# Mutating a nanobody against a K Homology domain protein

The target is a K Homology domain-containing protein from unclassified Methanosarcinales: MLRVADVINAIGRGFSPENAFLLLDDESLLFDVISIAHLTPKTLKRIKGRVIGRNGRTRRVIEDVTGVKISVYGKSIGIIGYPHQAIAAHDAIEMLINGSPHSAVYSFLEKKQRAEERFFFADDKRR

The starting nanobody, numbered sequentially along its chain: QVQLVESGGGLVQAGGSLRLSCAASGRTSGISMVGWFRQAPGKERESVAAISNGNGRTHYADSVKGRFTISRDNSKNTVYLQMNSLKPEDTAVYYCAALVEGGGRGGSFETYWGQGTQVTVSS

The two are predicted to dock like this:
């Protein structure tokens, strides 16, 4: 089963067994990997620090807003989540890799939440 | 770039149930939220229910809480509206709509609409 290989790879990418085993429980979950193996050791350390954030805050914010699980381990950043969640988390992480300020990443995530609220509650439904 | 096709509408007696489906195709990866809206003749379109693709959060209009359930099959790009305990005032054309994130990290959002499916609840 290809899902077993995904679980093994997720553990190898630093996910806990509990989180990796989610891939077996739900066929809709995706395991996505952002490789940062091409970066110099100095840049790699800096990027990993940016994604985790002080006291893990940045990773926690991304996980809370998107619903994914994130692992920053070795030369990769792993994402477990449903396809649409994983895309949002991937975009936020790419912003961090590309040097965007953390405030811009948080603003991106908050803008997404506000757009969803306007979609349901705003007067544009009247048109 | 996103096409939405509703199905499952029809005629049902009061107290009955229907399940609406909204199938998304095209560039579905950018869909942030999918919702159901309805418009009765002579009335303004109103929101019914919505589900976030991100965290799965749902919203319901007060008039349908406890009777309608929105759900998503992530593997099929399909959103469902289970409508139970239907009332004549639920009679309307039901539209599926998708909130789609534009390109880029500071992206704009755009709403795509389906063609609608008629739900008629007889007394």
């Amino acid at each position: 089963m290809l899902r077993v290989a995904d679980v093994i790879n997720a553990i190898g990418r630093g996910f806990s067994p509990e989180n990796a085993f989610l891939l077996l429980d739900d066929e809709s979950l995706l395991f996505d990997v952002i490789s940062i193996a091409h970066l110099t050791p100095k840049t790699l350390k800096r990027i990993k620090g940016r994604v985790i954030g002080r006291n893990g805050r940045t990773r926690r914010v991304i996980e809370d807003v998107t619903g994914v699980k994130i692992s920053v381990y070795g030369k990769s950043i792993g994402i477990i989540g449903y396809p649409h969640q994983a895309i949002a988390a991937h975009d936020a992480i790419e912003m961090l890799i590309n040097g965007s300020p953390h405030s811009a990443v948080y603003s991106f995530l908050e803008k997404k939440q506000r757009a969803e609220e306007r979609f349901f509650f705003a007067d544009d439904k009247r048109r | 770039q996103v096409q939405l096709v509703e199905s499952g509408g029809g005629l049902v007696q009061a107290g009955g149930s229907l399940r609406l489906s909204c199938a998304a195709s095209g560039r579905t990866s950018g869909i942030s939220m999918v919702g159901w809206f309805r418009q009765a003749p002579g009335k303004e379109r109103e929101s019914v229910a919505a589900i976030s693709n991100g965290n799965g959060r749902t919203h319901y209009a007060d008039s349908v809480k406890g009777r309608f359930t929105i759900s998503r099959d992530n593997s099929k790009n399909t959103v469902y509206l289970q409508m139970n305990s239907l009332k004549p005032e639920d009679t309307a054309v039901y539209y599926c709509a998708a909130l789609v994130e534009g390109g880029g990290r500071g992206g704009s959002f755009e709403t795509y609409w389906g063609q609608g499916t008629q739900v008629t609840v007889s007394s």

All structures and binding outcomes here came from computed predictions, and none was measured.

## Round 1: A97P+R105M

In the binder's CDR3, A97 rested against the target's F119, and R105 against its M95. With A97P+R105M, the predicted complex held about as well as before, so the starting design remained the parent.

Proline kept the F119 contact, while the new methionine reached the target's D91, M95 and F108. That broader contact brought no evident benefit.

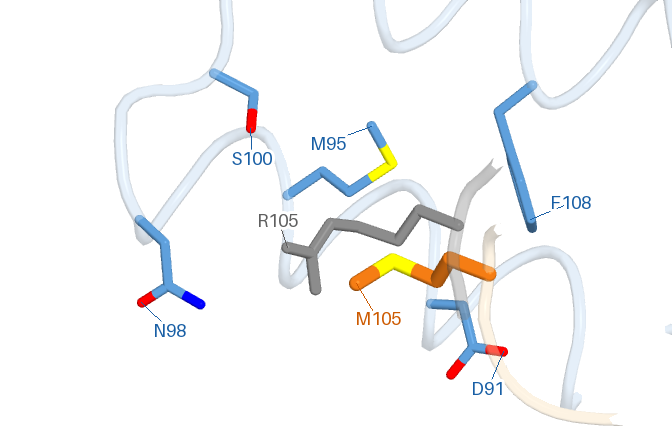
R105M beside target D91, M95 and F108, with the old side chain gray, the new one orange and target residues blue. Each close-up shows one of several predicted models, with close polar atoms joined by dashes; a bond that most other predictions lack is treated as absent in the text.

## Round 2: S29Q+I31E

Both binder residues sat in CDR1, where S29 grazed the target's H84 and I87, and I31 grazed H84. The S29Q+I31E variant was predicted to perform on par with the parent, which stayed.

The replacements made the same faint contacts, suggesting that these polar side chains found little to engage.

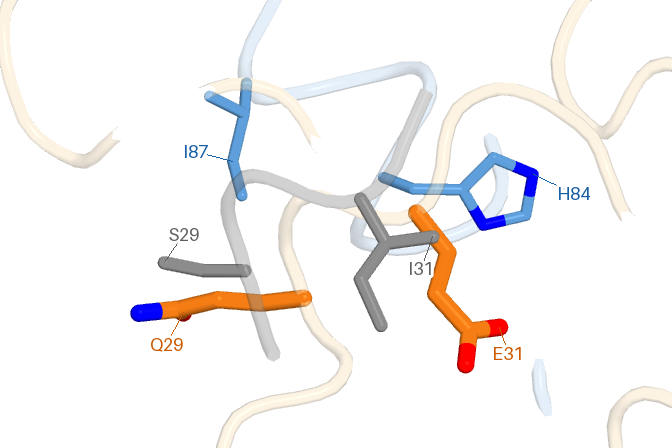
S29Q+I31E near target H84 and I87.

## Round 3: N53H+A97Y

The binder's N53, in CDR2, lay against the target's H84, and A97 against its F119. Carrying N53H+A97Y, the nanobody was probably a far weaker binder than the parent, and it was dropped.

No reliable binding pose emerged. Tyrosine may have been too bulky for a spot that accepted alanine and proline, though the histidine could also have been responsible.

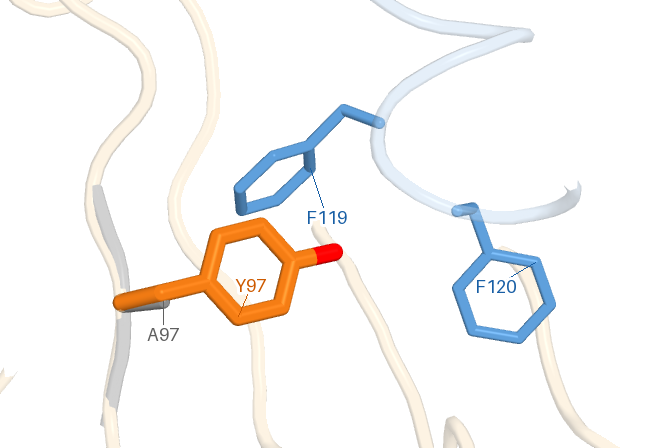
A97Y near target F119 and F120, overlaid on the parent's pose.

## Round 4: S32G+S52M

The binder's S32, in CDR1, hydrogen-bonded to the target's K112 and E116, while S52 in CDR2 just brushed E116. Under S32G+S52M, predicted affinity fell, and the parent was kept.

The variant's placement was uncertain. Both mutations removed a hydroxyl near the target's glutamate, plausibly leaving it short of polar partners.

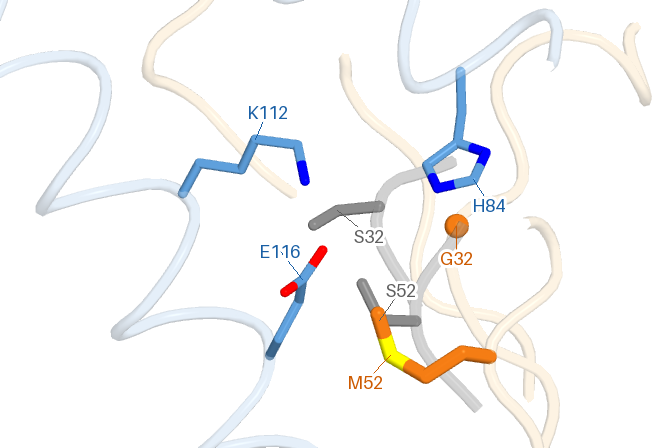
S32G+S52M with target H84, K112 and E116.

## Round 5: L99D+F109L

Two CDR3 residues covered a target helix: L99 touched A115, E116 and F119, and F109 touched K111, K112 and A115. With L99D+F109L, the binder likely ranked below the parent, and it was set aside.

Without a trustworthy pose, the cause was open. Aspartate would have put a negative charge beside the target's E116 and nonpolar F119, while leucine offered less surface than phenylalanine.

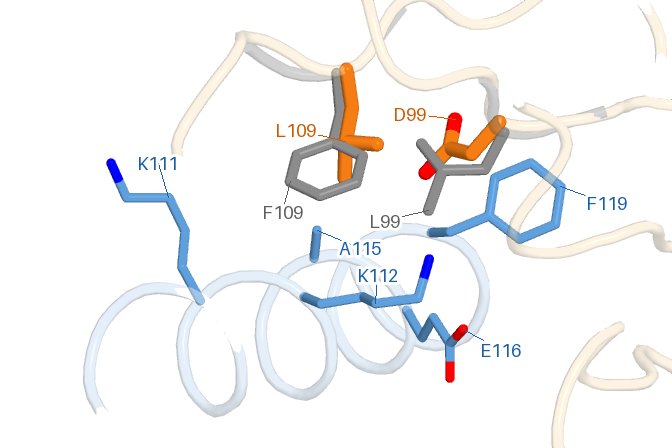
L99D+F109L overlaid on the parent's pose, with target K111, K112, A115, E116 and F119.

## Round 6: M33S+T111F

The binder's M33, in CDR1, leaned on the target's E116 and F119, and its T111, in CDR3, also met F119. Owing to M33S+T111F, the modelled complex weakened sharply, so the parent stood.

The prediction settled on no convincing arrangement. A second ring might have crowded the target's F119, or polar serine might have suited it poorly.

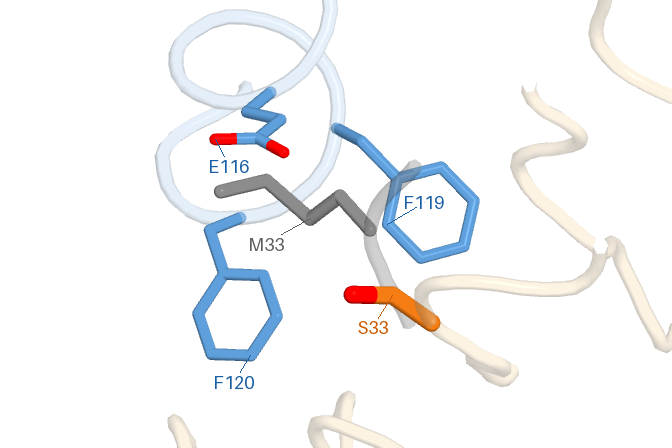
M33S near target E116, F119 and F120.

## Round 7: M33A+G107L

Here the binder's M33, against target E116 and F119, changed along with CDR3's G107, which only skimmed target K111. The M33A+G107L variant was predicted to outperform the parent and took its place.

Alanine preserved both contacts, so methionine's length appeared unnecessary. Leucine settled against the target's F108, K111 and K112, probably covering the ring and the lysines' hydrocarbon stems. Elsewhere, binder R57 gained a salt bridge to target E117, and binder S32 lost its bond to K112. Either mutation could have driven the gain.

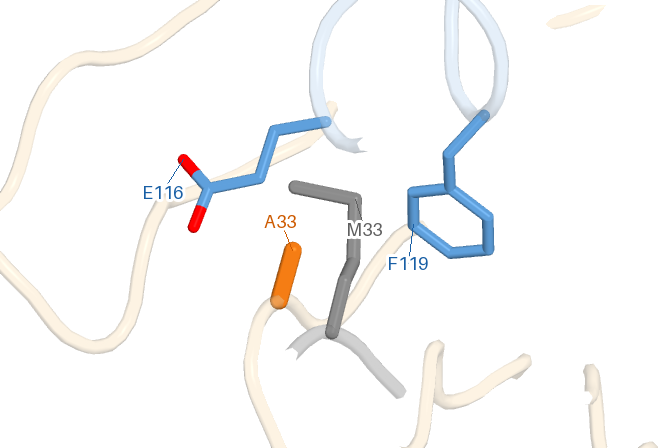
M33A beside target E116 and F119.

## Round 8: S32Y+L107Y

The binder's S32 hydrogen-bonded to target E116, and L107 lay across target F108, K111 and K112. Carrying S32Y+L107Y, the nanobody was expected to bind more weakly than the parent, and neither mutation was kept.

Y32 pressed against the target's H84, K112 and E116 without the hydrogen bond, and Y107 no longer reached K112. Binder A33 and L99 also lost touch with E116, as though the larger rings had pushed that helix away.

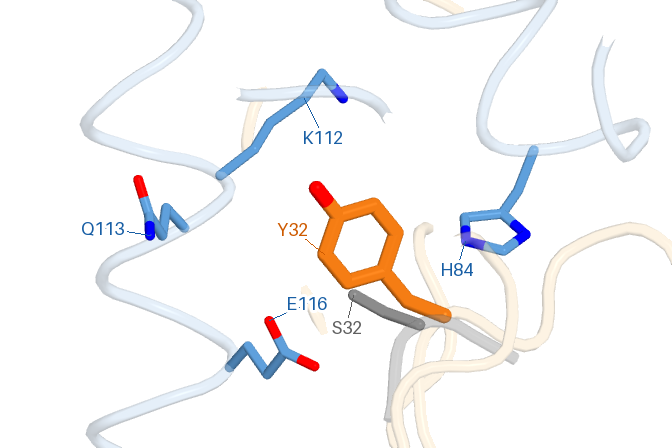
S32Y among target H84, K112, Q113 and E116.

## Round 9: S29F+G54L

The binder's S29 sat at the fringe of target P83 and H84, while G54 in CDR2 made a backbone hydrogen bond to target Q85. Under S29F+G54L, computed affinity rose, making this the new parent.

Leucine kept that bond and added packing against the target's T66, H84 and K112, likely filling space that glycine had left empty. F29 formed a backbone hydrogen bond to H84, while binder N53 lost its packing there. The two mutations' contributions could not be separated.

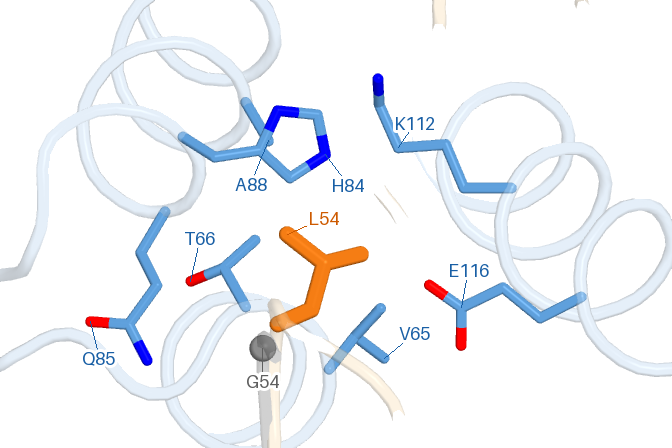
G54L amid target T66, H84, Q85 and K112.

## Round 10: L54V+R105Y

The binder's L54 spanned target T66, H84 and K112, whereas R105 now made only glancing contact with target M95 and F108. With L54V+R105Y, the binder likely ranked far below the parent, which was retained.

Valine held T66 and the Q85 backbone bond but seemed too short to reach H84 and K112. Y105 met the target's D91, and binder F109 regained K112. The lost leucine packing was a plausible cause, though tyrosine may have contributed.

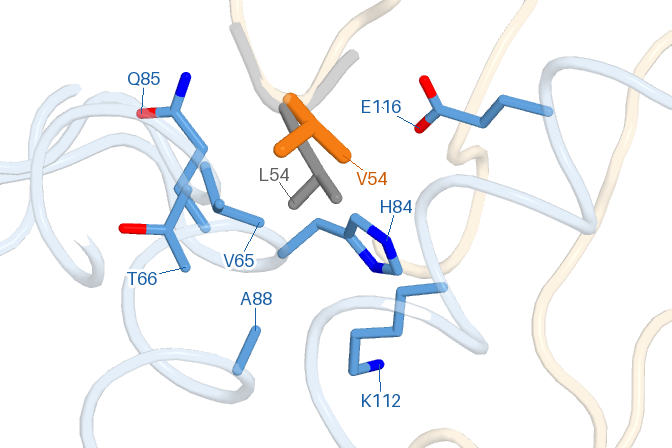
L54V with target T66, H84, Q85 and K112.

## Round 11: V34T+F109Y

In the binder, CDR1's V34 grazed target F119, and F109 rested on target A115. Owing to V34T+F109Y, the predicted complex strengthened, and both mutations went forward.

Each added a hydroxyl while roughly preserving shape. The new residues touched the same partners as the old, so the contacts did not explain the improvement.

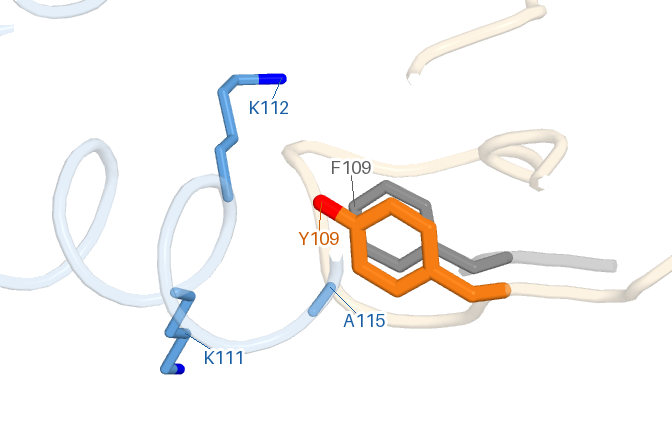
F109Y beside target K111, K112 and A115.

## Round 12: F29N+N55W

The binder's F29 now lay against target P83, and N55 in CDR2 hydrogen-bonded to the backbone of target D64. The F29N+N55W variant performed far worse than the parent in prediction and was discarded.

N29 still touched P83. Tryptophan traded the hydrogen bond for packing on the target's T66 and G67, and binder A50 lost contact with F119. The bulky ring may have shifted CDR2, although losing phenylalanine could also have mattered.

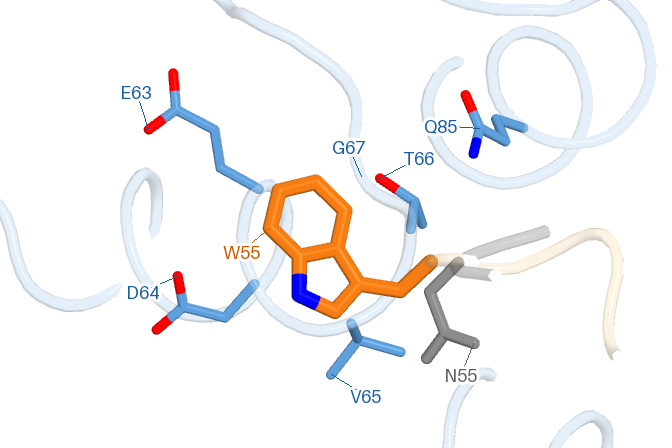
N55W near target D64, T66 and G67.

## Round 13: L54N+G102P

The binder's L54 nestled among target T66, H84 and K112, while G102 in CDR3 had no lasting target contact. Carrying L54N+G102P, the nanobody was probably a weaker binder, so the parent continued.

Asparagine kept T66 and the Q85 bond and hydrogen-bonded to the target's H84 and E116, while binder F29 picked up I87. Those polar bonds may not have repaid the lost nonpolar packing. Proline made no steady contact but could have constrained the loop.

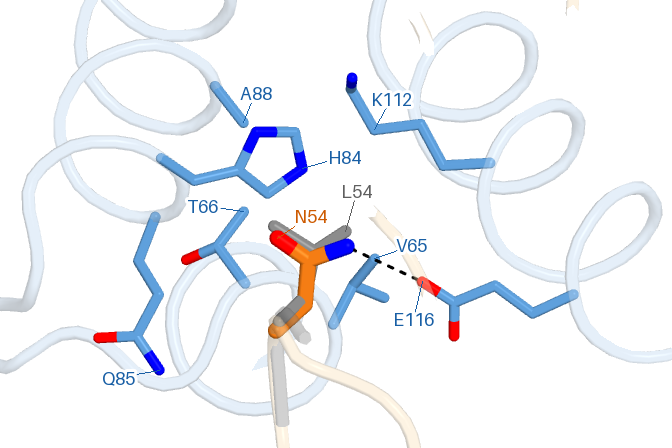
L54N among target T66, H84, Q85 and E116.

## Round 14: L54G+A97G

This pair removed the binder side chains of L54, against target T66, H84 and K112, and A97, against target F119. Under L54G+A97G, predicted affinity declined, and the parent was unchanged.

G54 kept only the Q85 backbone bond, and G97 scarcely reached F119. Binder F29 gained contact with I87 and binder S32 bonded to K112 again, but this apparently could not offset the thinner packing.

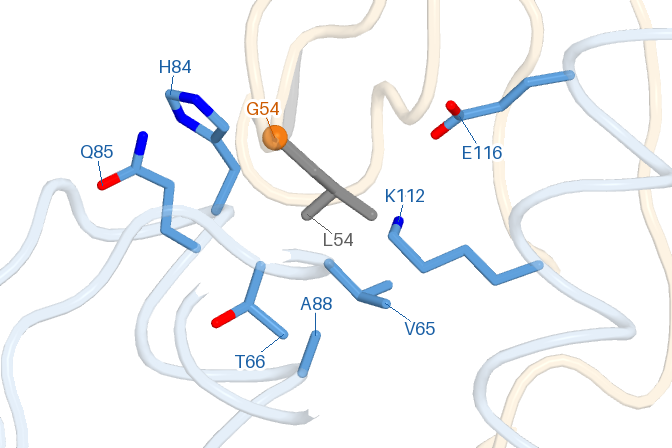
L54G with target T66, H84, Q85 and K112.

## Round 15: L54S+Y109F

The binder's L54 bridged target T66, H84 and K112, and Y109 sat on target A115. With L54S+Y109F, the binder likely ranked far below the parent, and it was not kept.

Serine retained only T66 and the Q85 bond, phenylalanine still met A115, and binder A33 lost E116. Reduced packing at position 54 probably hurt, perhaps together with the missing tyrosine hydroxyl.

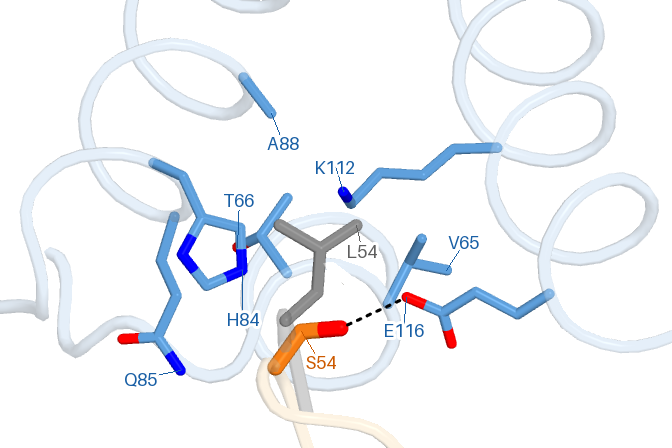
L54S near target T66, H84, Q85 and K112.

## Round 16: R57K+G103P

The binder's R57, in CDR2, formed a salt bridge with target E117, while G103 in CDR3 had no consistent partner. With R57K+G103P, the modelled complex stayed about as strong, and the parent remained.

Lysine only brushed E117, proline found no stable contact, and binder F29 slipped off P83. The exchange suggested that the salt bridge was dispensable.

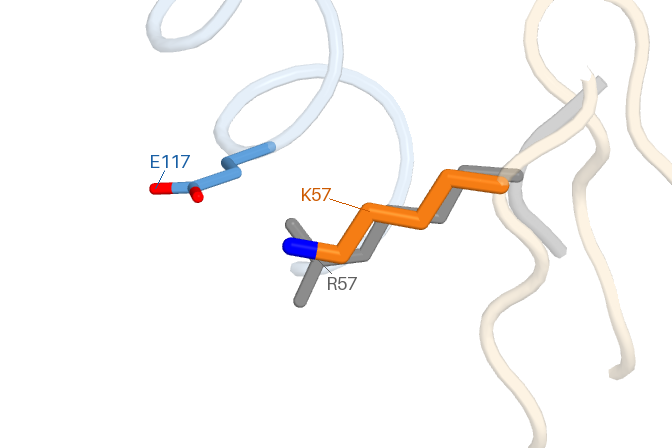
R57K beside target E117.

## Round 17: L54M+G106A

The binder's L54 packed against target T66, H84 and K112, and CDR3's G106 made no regular target contact. The L54M+G106A variant was predicted to perform worse than the parent and was dropped.

Methionine kept T66 and the Q85 bond but missed H84 and K112, while alanine gained no steady contact. Leucine's branched shape may therefore have mattered beyond its nonpolar character, though G106A could have played a part.

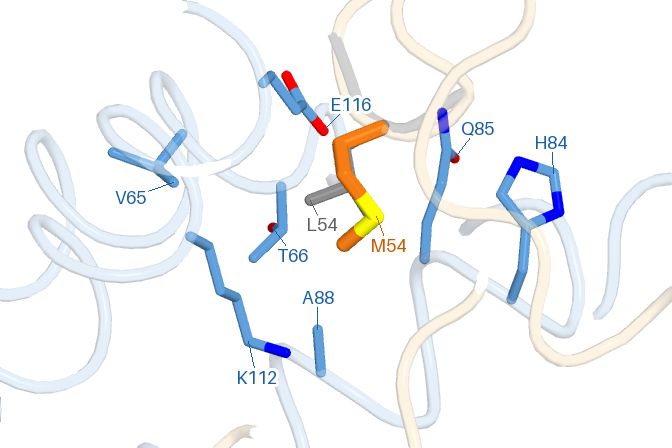
L54M with target T66, H84, Q85 and K112.

## The best design and what the target wants

The round 11 design was the best overall, with a confidently modelled interface and far better predicted binding than the start. It carried S29F+M33A+V34T+G54L+G107L+F109Y: QVQLVESGGGLVQAGGSLRLSCAASGRTFGISATGWFRQAPGKERESVAAISNLNGRTHYADSVKGRFTISRDNSKNTVYLQMNSLKPEDTAVYYCAALVEGGGRGLSYETYWGQGTQVTVSS

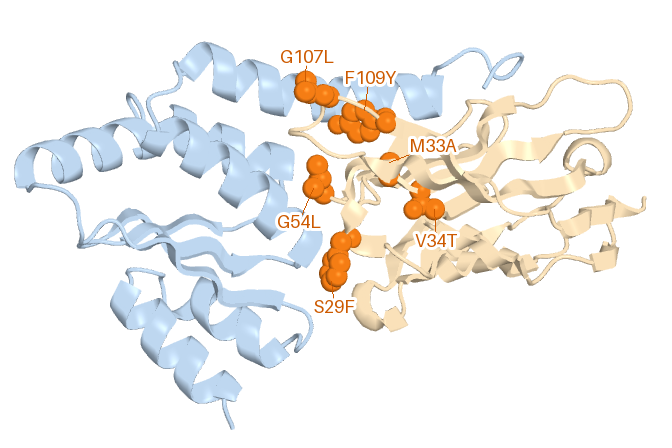
The whole final complex, with the target pale blue, the binder pale orange and the changed side chains as orange spheres.

The predictions favored close, mostly nonpolar packing around the target's A115, F119 and F120, supplied by binder A33, F37, A50, H59, A97, L99, Y109 and T111. Small side chains suited positions 33 and 97. Variants with tyrosine or glycine at 97, aspartate at 99 or phenylalanine at 111 lost ground.

At the target's T66, H84 and K112, the predictions favored leucine at binder position 54. Every replacement lost part of that packing and fared worse, although each came with a second mutation. F29, T34, L107 and Y109 also arrived in favorable pairs, without individual proof of benefit.

Small polar binder residues appeared worth keeping, with S32 and S52 bonding to target E116 and N55 to the backbone of D64. Variants with large rings at 32 or 55 were disfavored, while arginine at 57 seemed optional. Overall, the predictions favored filling gaps with well-fitting nonpolar side chains while leaving those hydrogen bonds undisturbed.